The target is the dihydrolipoamide acetyltransferase component of the pyruvate dehydrogenase complex from Pseudomonadota, and the sequence used may represent just one domain of it.

Target sequence: MSEIKNIQLPDIGDFDEVEVIEILVSVGDTIKADDSIITLESDKASMEIPAPWAGVVTEINIALGDKIKQGDVLLALQTEEDSVATSEESIAEVINTDQKSYL

The starting design is a 94-residue minibinder: SPEYRRRKERERRERLMAYIRELREKVLELLRDFPFPEEERREFARYAEEMEEVLNMADRLPLEELRQLYIFLYRAMKRVVKVAEEILERERNQ

In silico complex, binder last:
Amino acid sequence: MSEIKNIQLPDIGDFDEVEVIEILVSVGDTIKADDSIITLESDKASMEIPAPWAGVVTEINIALGDKIKQGDVLLALQTEEDSVATSEESIAEVINTDQKSYL
Amino acid sequence: SPEYRRRKERERRERLMAYIRELREKVLELLRDFPFPEEERREFARYAEEMEEVLNMADRLPLEELRQLYIFLYRAMKRVVKVAEEILERERNQ
């Protein structure tokens, strides 16, 4: 059974609001953890926000030019039930990433 | 995989180009529709020209360079919008 998970804007420091200037994904895309999903712009800096987990994009809740803040929903992913049952595909990425990172 | 990363790079380049086309169209629309002072009209027309120049070379630019140019052009478009909004604000407060 798959789950729908919302990706929320994480803590990006003490910015009141930031602006969405690039959306790197579309509904229907399969994405991997750490793929960049949006680019944000503040007055003097830009940053890319990585996906916190893998899944298929089911909804995009933001548009170019939106002003957003920590906690705002960016998009929804359908995560696979087999990502938990086949979560072993990501065990090196999630559970024991330190052992893989030395390589 | 290399194939995955090549595909994502190509998709991002195409997306940035489409965004820059939209930026240019917006700037040209505002230049047509708003009575900007002459100096600002020239400056904003130059932004539209720069957007077109970047589009013409986009396939030959490294992706990170294209991304940085897009950010610059986005800021330029936002300035045009801001000046247009200021014009409207002054007219309402007459």

The site spans several strands and adjoining loops. It is rich in acidic residues, including target E19, E22, D35, E41 and E48, with nonpolar I21, L24 and L64 among them. The binder faces it with helices 1 and 3.

All structures and outcomes here are computed predictions, not laboratory measurements. Each variant makes substitutions in the template, meaning the best binder design so far.

## Variant 1: R15E and R75A

Binder R15, in helix 1, lies against target L24 and hydrogen-bonds to the I23 and L24 backbone, while R75, in helix 3, forms a salt bridge with target E41. Predicted affinity decreases sharply, and no reliable pose emerges. Losing positive charge and adding a carboxylate probably suits this acidic surface poorly, though neither substitution is isolated.

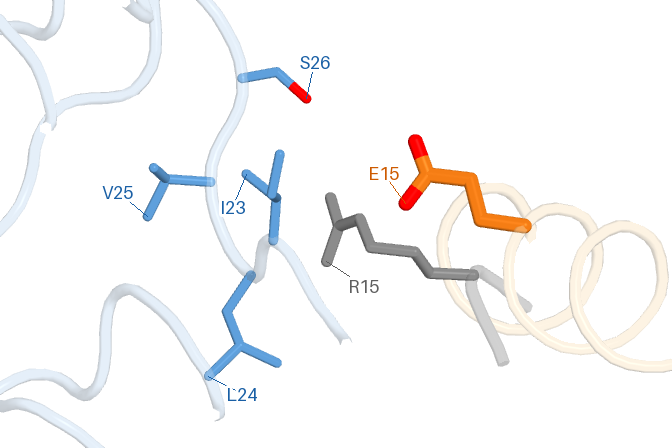
R15E, with the old side chain in gray, the new one in orange, and target I23, L24, V25 and S26 in blue. Only one of the repeated predictions is pictured each time, with dashes for its possible hydrogen bonds; only those that persist from model to model count as bonds in the text.

## Variant 2: R67V and I71L

In binder helix 3, R67 pairs with target E48 and I71 rests on target I21. This variant ranks worse. L71 still reaches I21, but V67 has no lasting contact, and binder Y70 stops packing against I21. Either the lost salt bridge or the altered packing could be responsible.

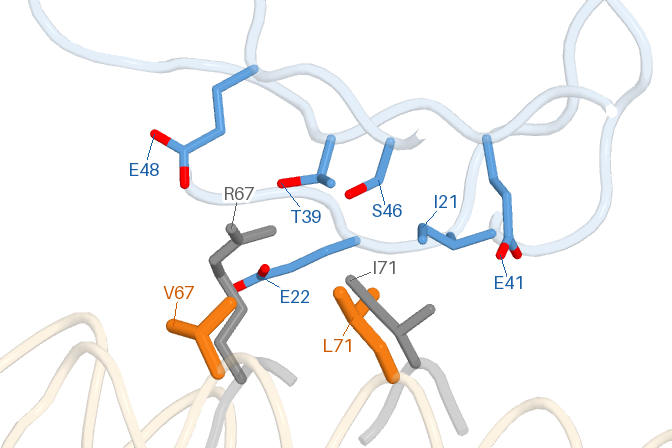
I71L and R67V, shown with target I21, E22, E41 and E48.

## Variant 3: Y74F

Binder Y74, in helix 3, sits against target E19 and I21 and hydrogen-bonds to E19. With phenylalanine here, predicted affinity decreases and the binder's placement becomes uncertain. Only the hydroxyl is removed, which suggests that its bond to the carboxylate helps position the helix.

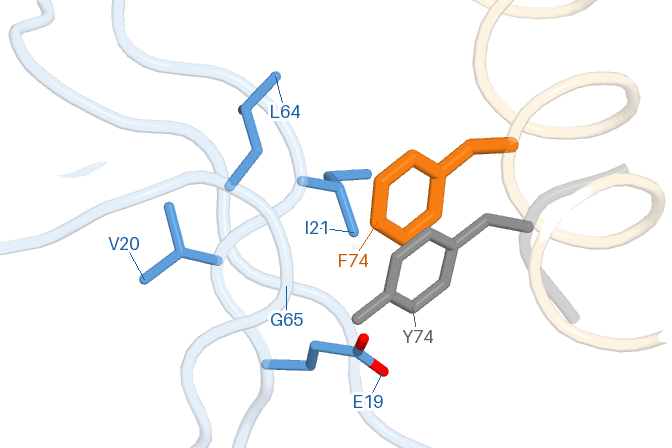
Y74F beside target E19, V20, I21, L64 and G65.

## Variant 4: R12K, R15E and L16M

Along binder helix 1, R12 forms salt bridges with target E22 and E48 and touches L24, R15 bonds to the I23 and L24 backbone, and L16 contacts E22. The combination ranks worse and has no dependable pose. The charge reversal or lysine's shorter reach may contribute, but the effects cannot be separated.

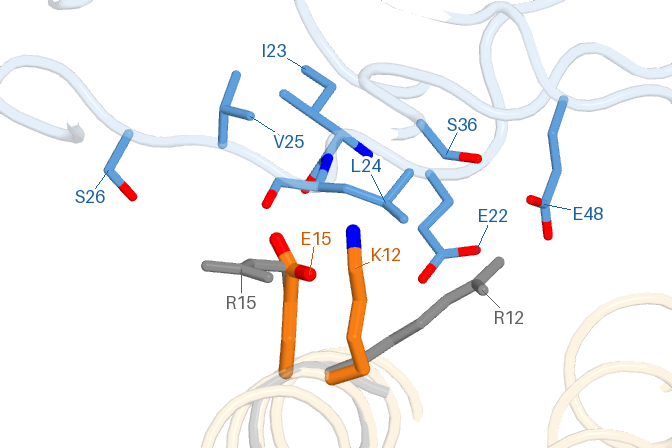
R12K and R15E laid onto the template's pose, with target E22, I23, L24 and E48.

## Variant 5: R67G, Y74L and K78L

Binder R67 pairs with target E48, while Y74 hydrogen-bonds to target E19 and K78, also in helix 3, forms a salt bridge with it. A large decrease in predicted affinity follows, leaving the pose unresolved. None of the new side chains can bond to a carboxylate, and glycine may also loosen the helix.

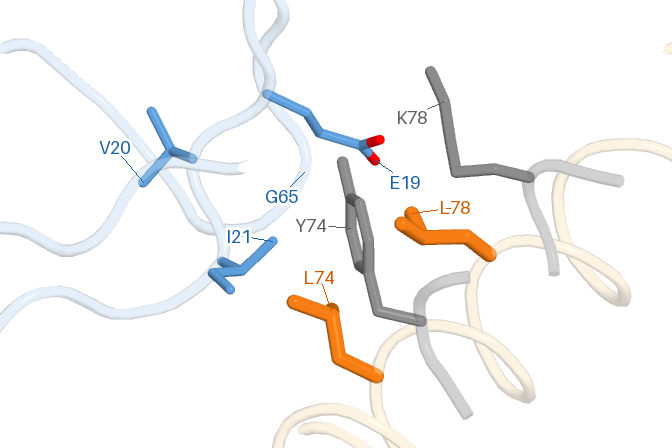
Y74L and K78L near target E19, V20, I21 and G65.

## Variant 6: Y19F

Binder Y19, in helix 1, contacts target E22 and L64 and hydrogen-bonds to the I23 backbone. The variant ranks far worse and cannot be placed with confidence. Since the ring is retained, the hydroxyl's bond to the target backbone is probably an important anchor.

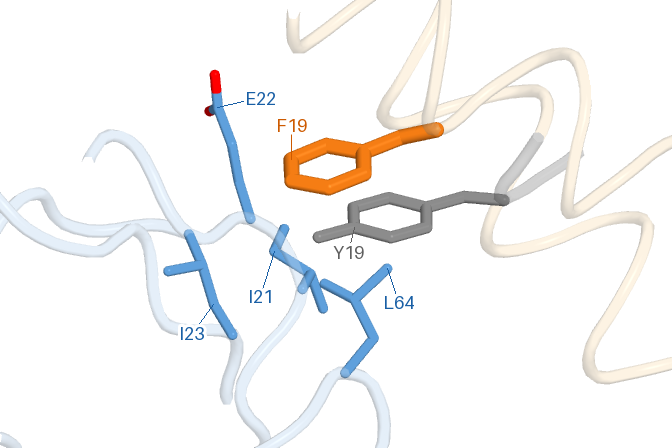
Y19F with target I21, E22, I23 and L64.

## Variant 7: D33E and L63P

Neither binder D33, in helix 1, nor L63, in helix 3, makes consistent contact with the target. Predicted affinity increases, and both substitutions enter the template. The new residues also stay off the interface, although binder Y4 gains a hydrogen bond to the backbone of target K32. Proline restricts the backbone and might adjust how helix 3 sits, but direct contacts at these positions do not explain the gain.

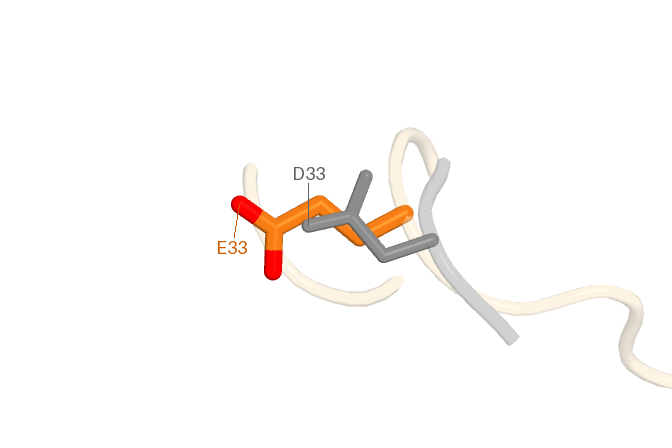
D33E, with no target residue close enough to draw.

## Variant 8: R15F and Y74W

Binder R15 now lies against target L24 and V25 and hydrogen-bonds to S26, while Y74 still bonds to target E19. The pair ranks far worse, with no trustworthy pose. Phenylalanine cannot supply arginine's hydrogen bonds, and tryptophan may be too bulky for the tyrosine's place, so either could be at fault.

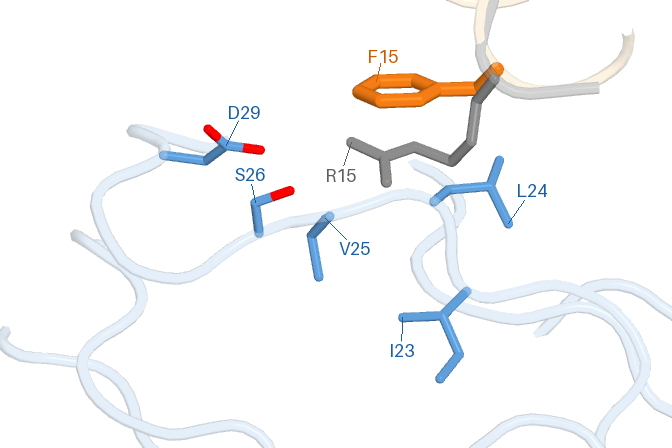
R15F laid onto the template's pose, with target L24, V25, S26 and D29.

## Variant 9: K8R, M17K and K78R

In binder helix 1, K8 only grazes target T30, I31 and D35, and M17 has no regular target partner; in helix 3, K78 pairs with target E19. This variant ranks better and becomes the template.

R8 settles against target D35, forms a salt bridge with it and hydrogen-bonds to the S36 backbone. R78 keeps the E19 bridge and adds packing there, though it approaches the like-charged target K67. K17 stays clear of the target, and binder R12 loses a hydrogen bond to target T39. Arginine's reach and broad hydrogen-bonding group plausibly help, but no single substitution can be credited.

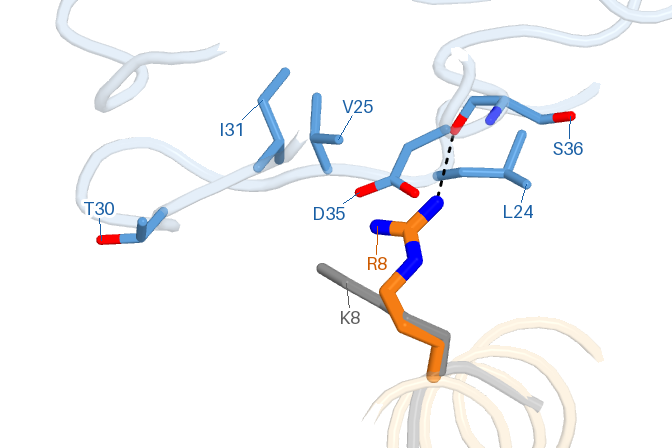
K8R with target T30, I31, D35 and S36.

## Variant 10: L16N and Y74F

Binder L16 touches target E22, and Y74 donates a hydrogen bond to target E19. Here predicted affinity decreases. N16 hydrogen-bonds to E22, binder Y70 gains packing with target I21, and binder R78 gains a salt bridge to target E41. F74 keeps its packing but lacks the E19 bond, a loss that may outweigh these additions.

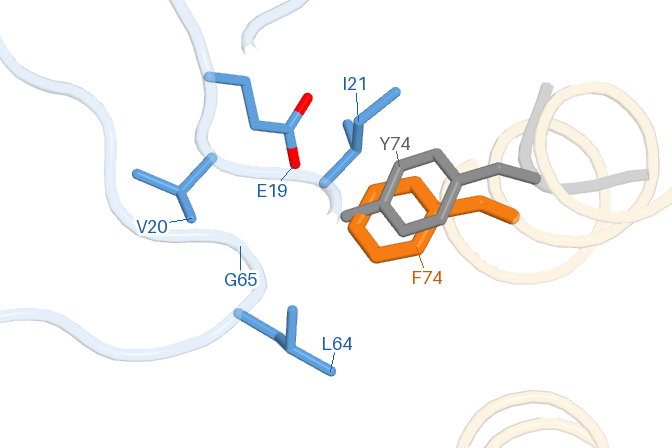
Y74F among target E19, V20, I21, L64 and G65.

## Variant 11: Y74F and M77W

Binder Y74 engages target E19 and I21, whereas M77, a turn along helix 3, has no persistent target contact. Together the substitutions rank far worse, and the pose is uncertain. The missing hydroxyl is the likelier cause given variant 3, though this pair alone cannot clear the tryptophan.

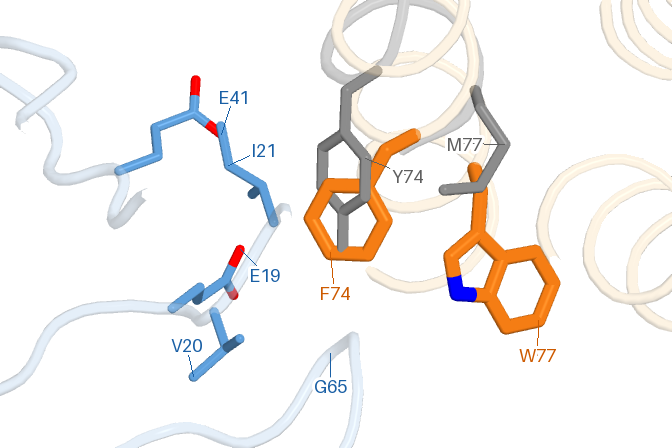
Y74F and M77W with target E19, I21 and E41.

## Variant 12: Y74F

The binder hydroxyl that bonds to target E19 is again removed by itself, now in the updated template. Predicted affinity decreases steeply, and no clear placement is found. The substitution therefore needs no help from M77W to do harm, and the arginines added since variant 3 do not appear to compensate.

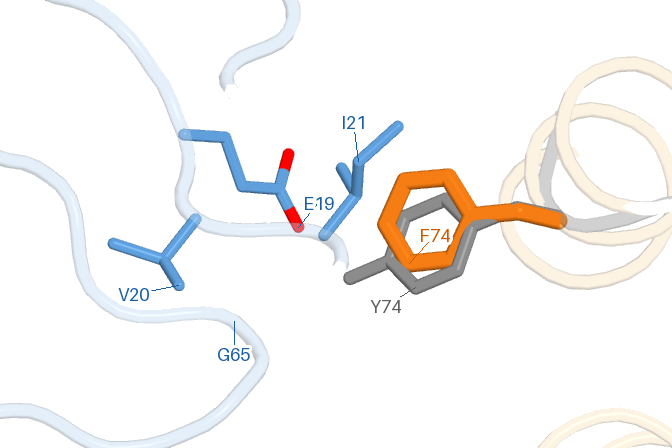
Y74F laid onto the template's pose, with target E19, V20, I21 and G65.

## Variant 13: Y19F, Y74F and R75K

Binder Y19 bonds to the target I23 backbone, Y74 bonds to target E19, and R75 pairs with target E41. The result ranks far worse. K75 retains the salt bridge, F74 still lies against E19 and I21, and F19 touches only target L64. Binder Y70 and I71 gain packing with I21, which apparently cannot replace the tyrosines' hydrogen bonds.

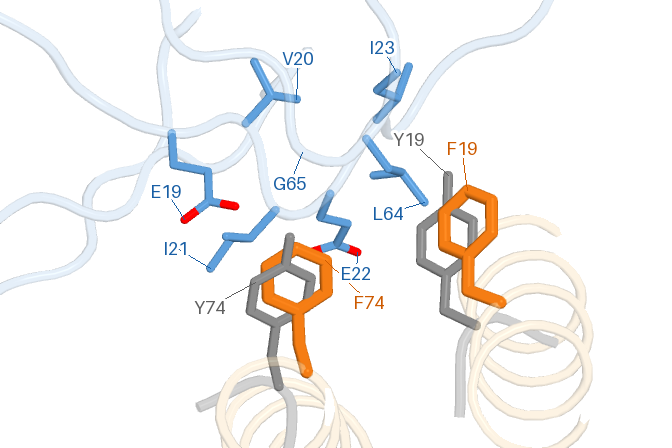
Y74F and Y19F with target E19, I21, E22, I23 and L64.

## Variant 14: Y19F and L69Y

Binder Y19 contacts target E22, L64 and the I23 backbone, while L69, in helix 3, has no stable target contact. Predicted affinity decreases greatly. F19 keeps only the L64 contact, and Y69 finds no partner. As in variant 6, the lost hydroxyl is the probable cause.

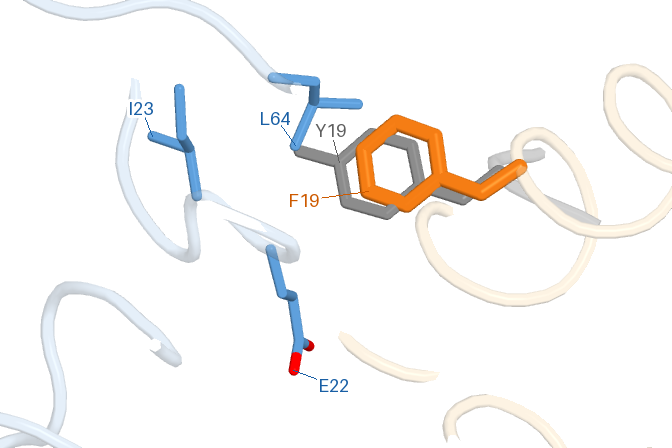
Y19F beside target E22, I23 and L64.

## Variant 15: R75K

Binder R75 forms the salt bridge to target E41. With lysine, the ranking is essentially unchanged, and the template keeps arginine. K75 both touches and pairs with E41, while binder R12 regains its bond to target T39 and Y70 its packing with target I21. Either positive side chain seems adequate, which points to the tyrosine substitutions as the problem in variant 13.

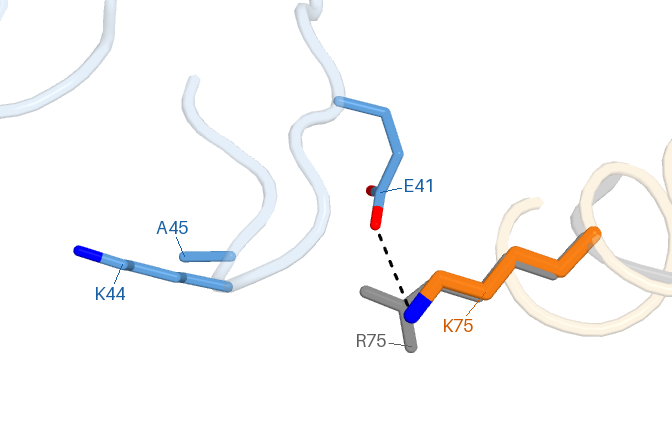
R75K with target E41, K44 and A45.

## Variant 16: M77W

Binder M77, which lacks a consistent target contact, is now replaced alone. Predicted affinity stays about level, and the substitution is not kept. W77 also makes no lasting contact, supporting the view that Y74F drives the decrease in variant 11.

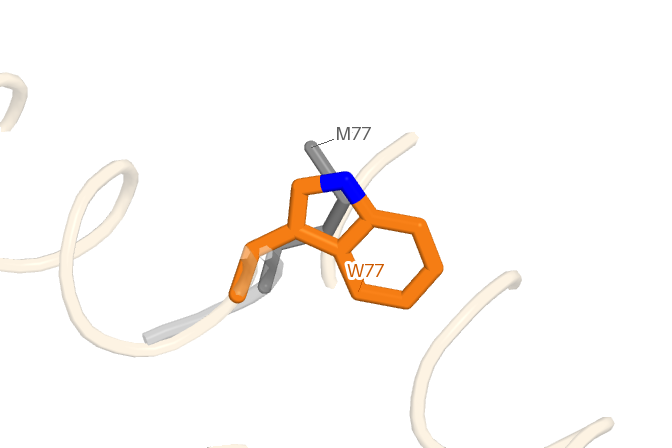
M77W, with no target residue near enough to show.

## Variant 17: R5H and R12H

In binder helix 1, R5 just brushes target D35, while R12 bridges to target E22 and E48 and rests on L24. This variant ranks far worse and yields no reliable pose. Histidine is shorter and mostly uncharged, so losing the R12 salt bridges is a plausible cause, although R5H may contribute.

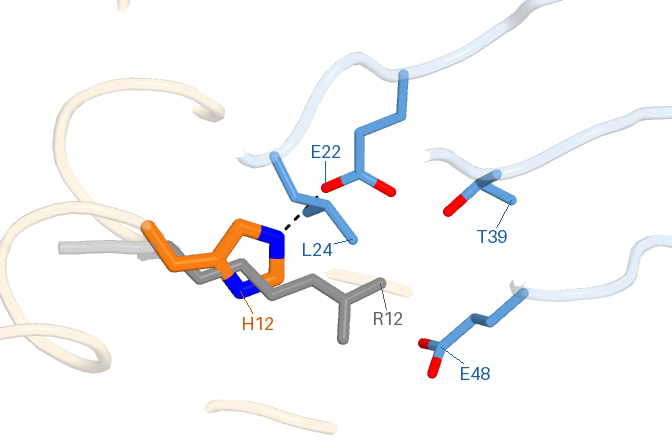
R12H with target E22, L24, T39 and E48.

## Variant 18: I20L

Binder I20 follows Y19 in helix 1 and has no sustained contact with the target. Predicted affinity increases, and the substitution joins the template. L20 does not engage the target either, so its contacts offer no explanation. Leucine favors helices more than isoleucine does and might steady the segment carrying Y19.

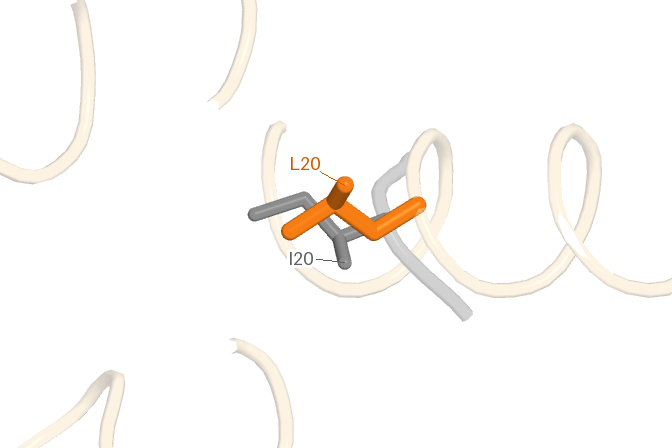
I20L, with no target residue within drawing distance.

## The resulting design

The best design overall is variant 18, which carries K8R, M17K, I20L, D33E, L63P and K78R. It ranks far better than the starting design, and its interface is predicted with confidence.

Final sequence: SPEYRRRRERERRERLKAYLRELREKVLELLREFPFPEEERREFARYAEEMEEVLNMADRLPPEELRQLYIFLYRAMRRVVKVAEEILERERNQ

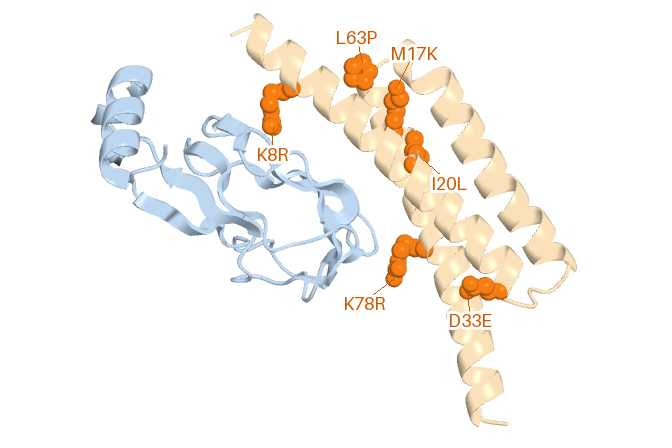
The whole final complex, with the target in pale blue, the binder in pale orange, and side chains that differ from the start as orange spheres.

## What the predictions favor

The clearest preference is for tyrosine at binder positions 19 and 74. Y19 bonds to the target I23 backbone while touching E22 and L64, and Y74 bonds to target E19 while covering I21. Every variant that replaces either ranks worse, even when only a hydroxyl is removed. Binder L16 adds packing against target E22, and Y70 bonds to the I21 backbone.

Around these residues, the predictions favor long, positive side chains facing the target's carboxylates. In the final model, binder R8 pairs with target D35, R12 with E22 and E48, R15 with D29, R75 with E41, and R78 with E19, while binder Y4 adds a hydrogen bond to D35. Lysine serves about equally at position 75; the evidence for the other basic positions comes from combined substitutions. Binder E11 near target D29 and binder R78 near target K67 remain as like-charge pairs of unknown cost.

The predictions argue against removing the hydroxyls at 19 and 74 or making the basic interface positions neutral or acidic, and extra contacts nearby do not offset the lost hydroxyls. Substitutions off the interface can increase predicted affinity, as I20L and the D33E and L63P pair do, perhaps by supporting the helices that present the contacting side chains.